Scientist: The target is the single-stranded DNA binding protein from Nitzschia: MVKINLFSGSIKILEDSYHSLVTKDYKIIIAPASIIYQKQCKQISIIVWKHLEYQKHLKDRFFVSNKYLLVEGYLSFKNQAIISNMPKKKKHLVLKITKAYEIYKPF

The starting minibinder is: SEEARQRLFSLFMKLIDKLQNMDDDEDDEDDEDDFGGGGSNARAEAILAQALNIYNNAEEISAEEAIAKMEALL

Modelled complex:
């Protein structure tokens, strides 16, 4: 069993998330975030395909500005920014979050 | 060591920056509007997967070996 693109780490949510319903059973949560490691960081976009019934543990309050999370998810590239005011790049780094836990600021 | 892990993270992020500017249109000359574009990222995502494997297994191997492997991907 191989989970080739799995990432685990700490992130900081940079701005309040955007939420939209896709179907009656799912919503998409999108936010700008930063992967953090000690004094280093890397800006990313996060996306959550949240099942409204089965993933209630992914609280909306997790995805607001200045929250710190310990996350697990899958890294991939998209050719278009999923957040409208992102710098223009050929590829945008996206973390599709499957697990998230609220943590205190690492410092 | 903590210095070695910081260097590994820095190299990993540098590699990601390089991949974000990579042109994946390796064989086809059709520069048509590729709105989705997901299929055109196969090479970048393959390298990303290798980098993630190195990063995730750094504690099983030595930090120096992980750094060398990550540098080889750059």
């Amino acid at each position: 069993m191989v989970k080739i693109n799995l990432f685990s780490g700490s992130i900081k949510i940079l701005e309040d998330s955007y939420h939209s319903l896709v179907t009656k059973d799912y919503k998409i949560i999108i936010a700008p975030a930063s992967i953090i490691y000690q004094k280093q960081c890397k800006q990313i976009s996060i996306i959550v395909w949240k099942h409204l019934e089965y993933q209630k543990h992914l609280k909306d309050r997790f995805f607001v500005s200045n929250k710190y999370l310990l996350v697990e998810g899958y890294l991939s590239f998209k050719n278009q920014a999923i957040i409208s005011n992102m710098p223009k790049k050929k590829k945008h780094l996206v973390l599709k979050i499957t697990k998230a836990y609220e943590i205190y600021k690492p410092f | 060591s903590e210095e070695a892990r910081q260097r590994l993270f820095s190299l990993f992020m540098k590699l990601i920056d390089k991949l974000q500017n990579m042109d994946d249109d390796e064989d086809d000359e059709d520069d048509e509007d590729d709105f989705g574009g997901g299929g055109s990222n196969a090479r970048a995502e393959a390298i990303l997967a290798q980098a993630l494997n190195i990063y995730n297994n750094a504690e099983e191997i030595s930090a120096e070996e992980a750094i060398a492997k990550m540098e080889a991907l750059l």

Colleague: All structures and binding outcomes here are computed predictions, not assay measurements.

Scientist: The first mutant is I16V/F35N/N56V. The binder's Ile16, in helix 1, rests on target Leu93, its loop residue Phe35 has no steady partner, and its Asn56, in helix 2, hydrogen-bonds to the backbone of target Leu6. Which way does affinity move?

Colleague: Downward, in the prediction. Val16 keeps its contact and Asn35 stays free, but Val56 only grazes target Leu6. The lost hydrogen bond may contribute. The starting design remains our template.

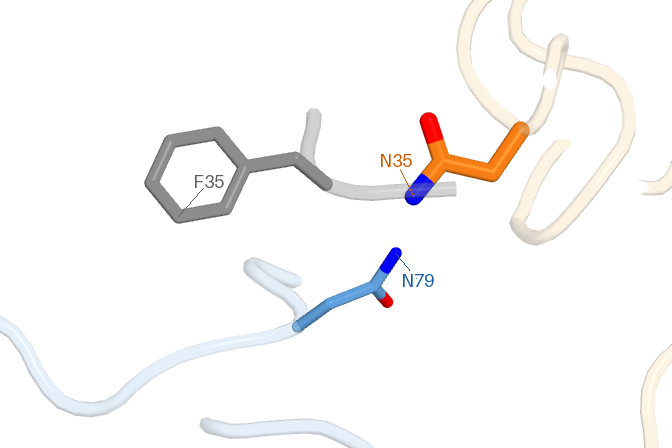
F35N near target Asn79, with the old binder overlaid on the new pose, the old side chain gray, the new orange and target residues blue. Here and below, any dashes link polar atoms that lie close in one sampled model; some don't hold up in repeat predictions, and the text doesn't count them.

Scientist: In helix 1, Met13 touches target Lys42 and Leu19 touches target Phe77, while Glu26 is free in the loop. Is M13I/L19A/E26Q a gain-of-affinity mutant?

Colleague: Yes, predicted affinity improves, and it becomes the template. Ile13 and Ala19 keep the same partners, and the binder gains packing on target Ile36 and Ser76 while losing some hydrogen bonds. A smaller residue at 19 may let the helices settle better.

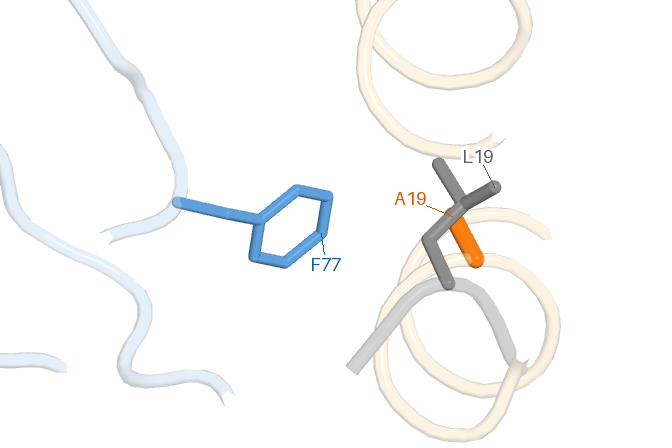
L19A beside target Phe77.

Scientist: Binder Ile16 now only brushes target Lys42, Phe77 and Leu93. The loop's Asn41 hydrogen-bonds to target Asn79 and touches Lys91, and Leu52 in helix 2 meets target Asn5, Phe7 and Leu75. True or false: I16L/N41Y/L52V boosts affinity.

Colleague: True, computed affinity rises, and these edits join the template. Leu16 packs against target Lys42 and Leu93. Tyr41 lies against target Phe77, Lys78 and Lys91 and hydrogen-bonds to the Lys90 backbone. Val52 keeps only target Asn5. An aromatic ring suits phenylalanine and lysine's hydrocarbon stem, so gains at 41 and 16 plausibly outweigh that loss.

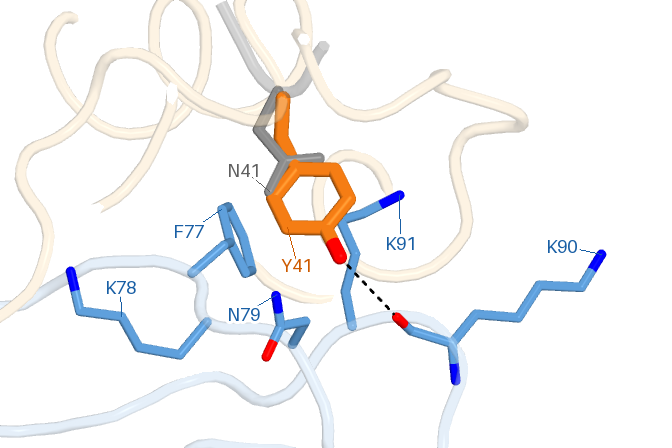
N41Y among target Phe77, Lys78, Lys90 and Lys91.

Scientist: Gln6 in helix 1 touches target Tyr37 and Gln38, and its backbone bonds to target Gln40. Ala19 touches target Phe77, its backbone bonding to Lys91, and the loop's Gly39 is free. What does Q6M/A19F/G39Y do?

Colleague: It lowers predicted affinity sharply. Met6 keeps those contacts and Tyr39 finds none, but Phe19 hardly reaches target Phe77. The pose shifts and binder Gln20 loses packing, suggesting that 19 has little room for a ring.

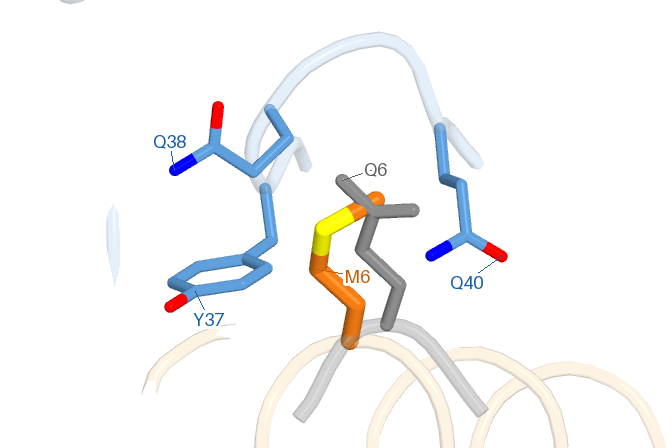
Q6M with target Tyr37, Gln38 and Gln40.

Scientist: E2H/A19S/Y41H changes Glu2 in helix 1, which hydrogen-bonds to target Tyr37 and Gln38, plus Ala19 and Tyr41, both on target Phe77 and Lys91. Does binding go down?

Colleague: Yes, it is predicted to. His2 barely reaches its partners, while Ser19 and His41 keep only target Phe77. Histidine probably cannot span the patch that tyrosine covers.

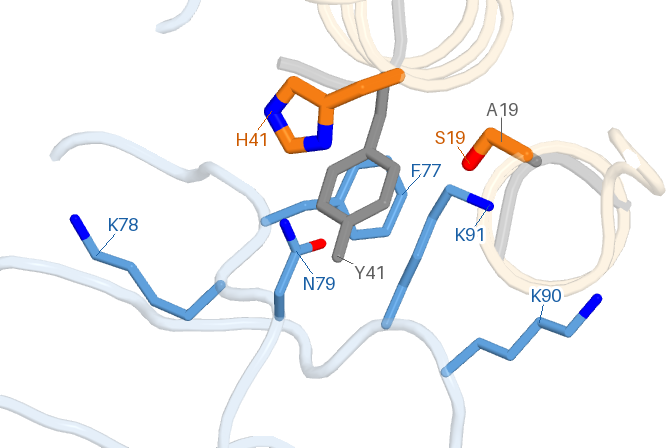
Y41H and A19S near target Phe77, Lys78 and Lys91.

Scientist: G36D/G39S/Y41N replaces two free loop glycines and the tyrosine on target Phe77, Lys78 and Lys91. Which direction does affinity take?

Colleague: Downward, as modelled. Asp36 and Ser39 find no partner, and Asn41 just skims target Lys91. That supports a role for the ring, although replacing glycines may also restrict the loop.

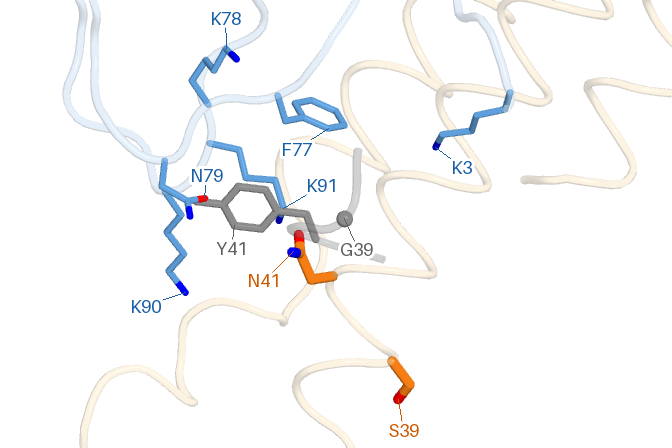
Y41N and G39S with target Lys3, Phe77 and Lys91.

Scientist: In helix 1, Arg5 touches target Tyr37, and Ala19 and Gln20 both contact target Phe77 and Lys91. Gln20 also hydrogen-bonds to target Lys42 and the Lys91 backbone. True or false: R5Q/A19R/Q20V raises affinity.

Colleague: False; predicted affinity falls steeply. Gln5 and Arg19 keep their contacts, but Val20 merely packs against target Phe77 and Leu93. Losing glutamine's hydrogen bonds is a likely cause, and arginine may be unwelcome near lysines.

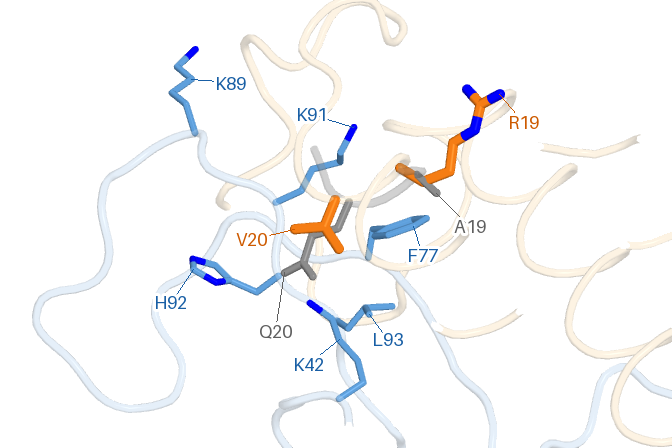
Q20V and A19R among target Lys42, Phe77, Lys91 and Leu93.

Scientist: Ser10 in helix 1 hydrogen-bonds to target Gln40, the loop's Gly36 is free, and Leu48 in helix 2 sits against target Asn5, Leu75, Ser76 and Phe77. Does S10Y/G36D/L48F gain affinity?

Colleague: No, computed affinity is greatly reduced. Tyr10 loses the hydrogen bond and Asp36 stays free. Phe48 adds target Leu93, but the binder backbone at 19 and 20 releases target Lys91. The extra bulk may disturb the fit.

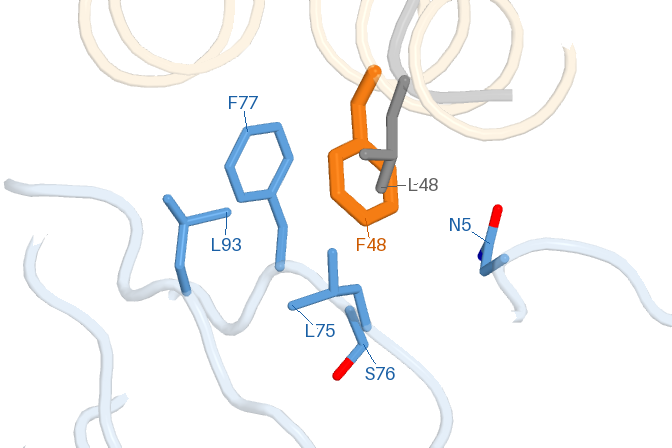
L48F against target Asn5, Leu75, Ser76, Phe77 and Leu93.

Scientist: Along helix 1, Glu2 and Gln6 engage target Tyr37 and Gln38, and Asp17 forms a salt bridge with target Lys42. What does E2W/Q6Y/D17W do to affinity?

Colleague: The prediction lowers it. Trp2 touches target Gln38, Tyr6 meets target Gln38 and Gln40, and Trp17 lies on target Lys42. This packing apparently fails to repay the lost salt bridge and Glu2's hydrogen bonds.

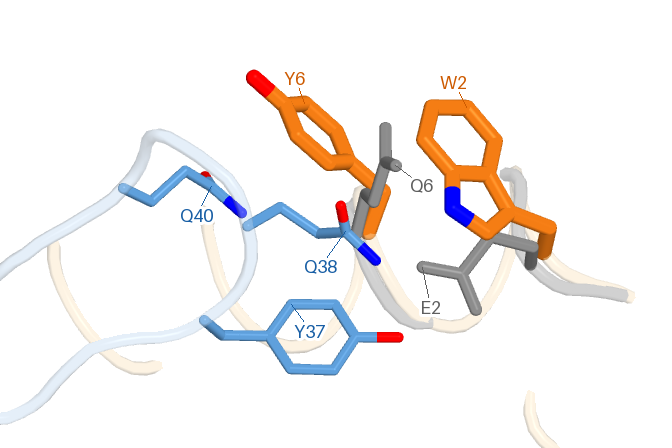
Q6Y and E2W with target Tyr37, Gln38 and Gln40.

Scientist: R5Q/Q20G/D30E alters Arg5 on target Tyr37, the Gln20 that links target Lys42 and Lys91, and the loop's unengaged Asp30. Does binding weaken?

Colleague: Yes, modelled binding weakens. Gln5 still touches target Tyr37 and Glu30 stays free. Gly20 retains only a backbone bond to target Lys91, which again points to the glutamine side chain, though glycine can also loosen a helix.

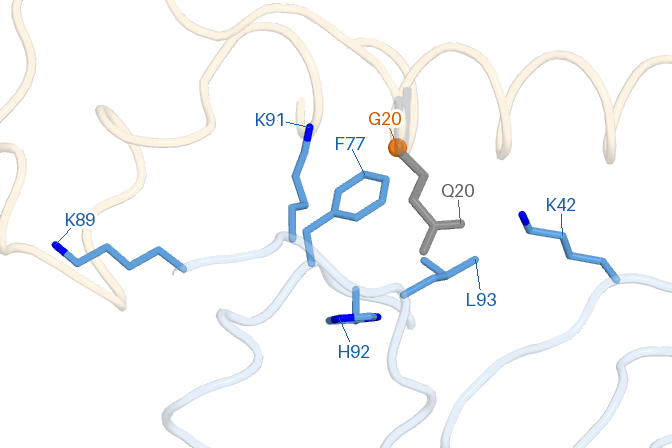
Q20G near target Lys42, Phe77 and Lys91.

Scientist: In helix 1, Leu16 rests on target Lys42 and Leu93, Gln20 bonds to target Lys42 and Lys91, and Asn21 brushes the latter. Where does affinity go with L16D/Q20I/N21Q?

Colleague: Far downward, by prediction. No reliable pose emerges, so there are no contacts to interpret. Chemically, placing a charge against leucine while removing the amide at 20 could be costly.

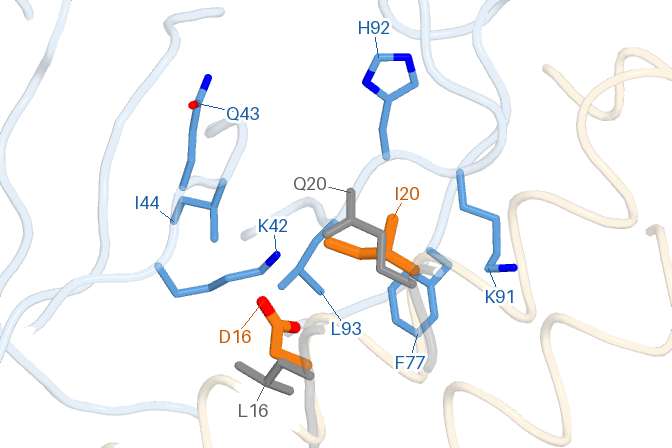
Q20I and L16D overlaid on the template's pose, near target Lys42, Phe77, Lys91 and Leu93.

Scientist: Phe9 in helix 1 covers target Ile35, Ile36, Tyr37 and Gln40. In helix 2, Ala44 touches target Phe77 and Lys91, and Leu48 lies along the target strand bearing Phe77. Is F9V/A44N/L48P a gain in affinity?

Colleague: No, a large loss is predicted, and the binder cannot be placed with confidence. Valine probably covers less than the ring does, and proline may break helix 2.

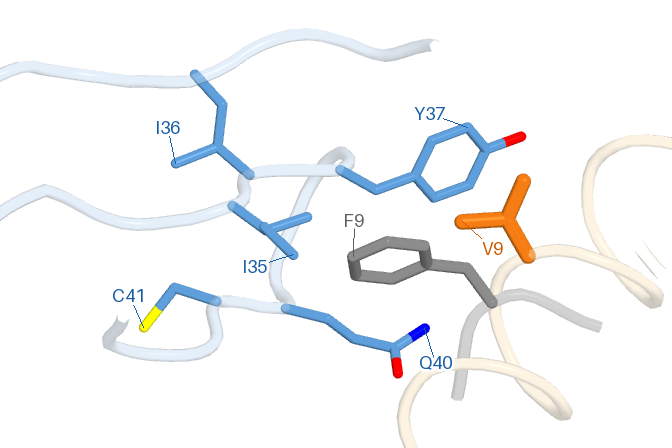
F9V with target Ile35, Ile36, Tyr37 and Gln40.

Scientist: D30S/A44L/N56D changes the free Asp30, Ala44 on target Phe77 and Lys91, and Asn56, bonded to target Leu6. True or false: affinity goes up.

Colleague: False; computed affinity drops heavily. Ser30 is free, Leu44 keeps its partners, and Asp56 moves to target Phe7 and Ser8. The binder backbone at 19 and 20 loses its bonds to target Lys91, so leucine may crowd that area.

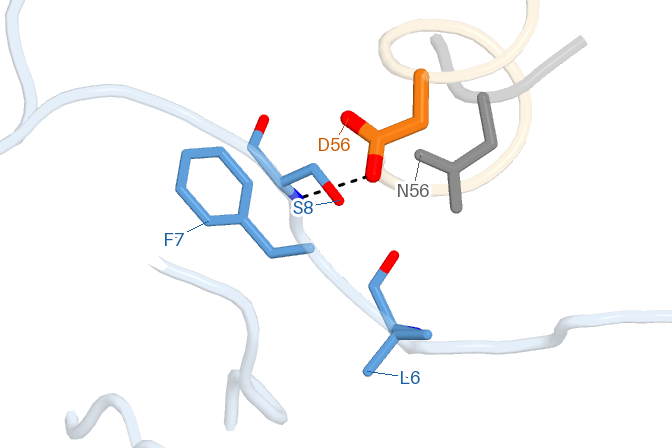
N56D beside target Leu6, Phe7 and Ser8.

Scientist: Binder Arg5 touches target Tyr37, Leu16 touches target Lys42 and Leu93, and Tyr41 covers target Phe77, Lys78 and Lys91. What does R5L/L16V/Y41E do?

Colleague: It lowers expected affinity. Leu5 keeps its contact, Val16 reaches only target Leu93, and Glu41 barely meets target Asn79. Even near lysines, a negative charge seems a poor substitute for the ring.

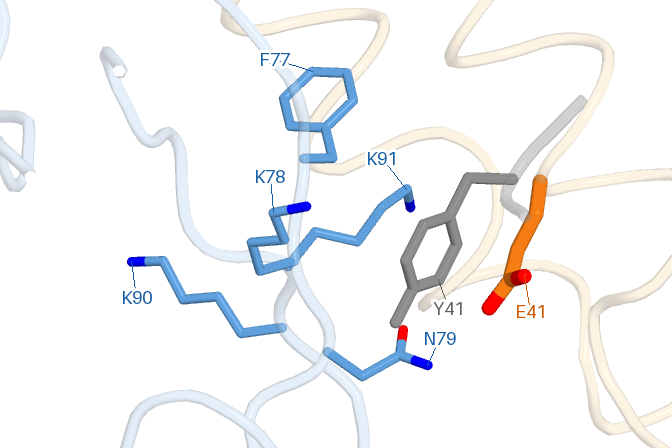
Y41E near target Phe77, Lys78, Asn79 and Lys91.

Scientist: I13Y/L16Y/Y41Q replaces two aliphatic residues on target Lys42 and the tyrosine on target Phe77. Does binding fall?

Colleague: Yes, predicted binding falls a long way, with no dependable pose to explain it. Tyrosines one helical turn apart may be too bulky, and the ring at 41 is gone too.

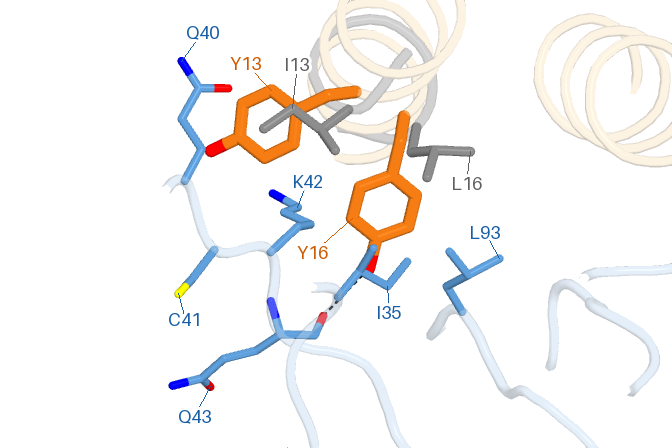
I13Y and L16Y with target Ile35, Lys42 and Leu93.

Scientist: In the template, the loop's Phe35 rests on target Ile47 and Trp49. Ile13 touches target Lys42, and Ala44 touches target Phe77 and Lys91. Which way does I13E/F35Q/A44D move affinity?

Colleague: Steeply downward, in the prediction. Glu13 stays on target Lys42 and Asp44 forms a salt bridge with target Lys91, but Gln35 detaches. The pose shifts, and Tyr41 leaves target Phe77 and Lys78. The charge pair apparently cannot offset the lost aromatic packing.

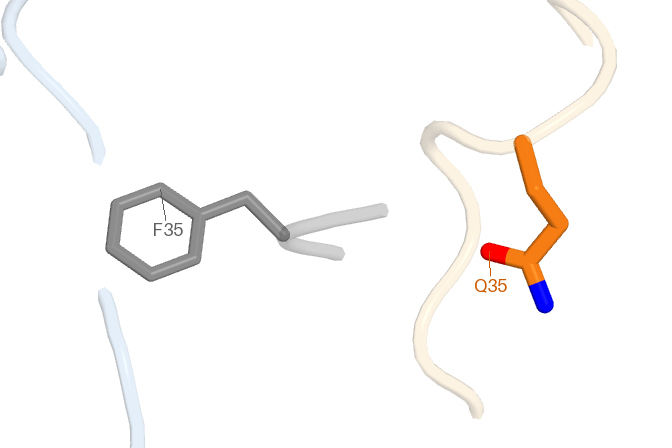
F35Q, with the old binder overlaid on the new pose and no target residue close enough to draw.

Scientist: Binder Ala19 contacts target Phe77 and Lys91, Phe35 contacts target Ile47 and Trp49, and Leu48 contacts target Asn5 and Leu75 through Phe77. Does A19S/F35M/L48A gain affinity?

Colleague: No, modelled affinity is much lower. Ser19 and Ala48 keep only target Phe77, Met35 has no lasting contact, and the pose moves. The likely cost is lost hydrophobic packing.

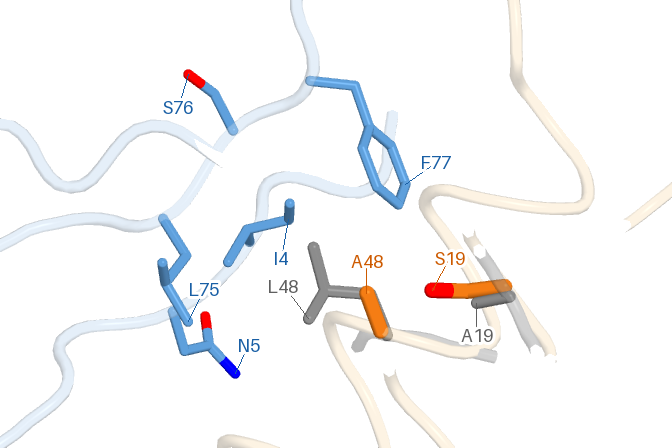
L48A and A19S near target Asn5, Leu75, Ser76 and Phe77.

Scientist: Which design comes out best?

Colleague: The third mutant, carrying M13I/I16L/L19A/E26Q/N41Y/L52V, has better predicted binding than the start and a confidently modelled interface: SEEARQRLFSLFIKLLDKAQNMDDDQDDEDDEDDFGGGGSYARAEAILAQAVNIYNNAEEISAEEAIAKMEALL

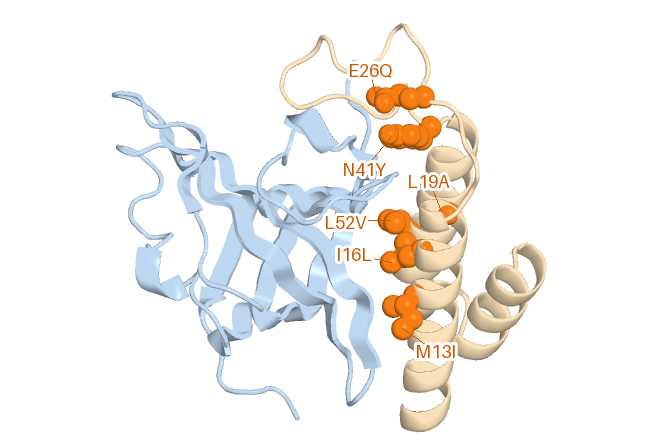
The final complex, with the target pale blue, the binder pale orange and side chains that differ from the start as orange spheres.

Scientist: What does this target want from a binder?

Colleague: The edits come in groups, so individual preferences are inferences. Around target Phe77 and Lys91, the predictions favor tyrosine at binder position 41, a hydrogen-bonding glutamine at 20, small alanines at 19 and 44, and leucine at 48. Near target Lys42, they favor the binder's aliphatic Ile13 and Leu16, with Asp17 for the salt bridge. They also favor keeping the binder's Phe9 and Phe35 rings on their hydrophobic patches, and polar side chains at 2, 10 and 56.

They disfavor extra bulk at 19 and 44, proline in helix 2, and large aromatics in place of fitted aliphatic or hydrogen-bonding residues. Although the site is rich in lysine, mutants that trade packing residues for acidic ones are all predicted to bind less well.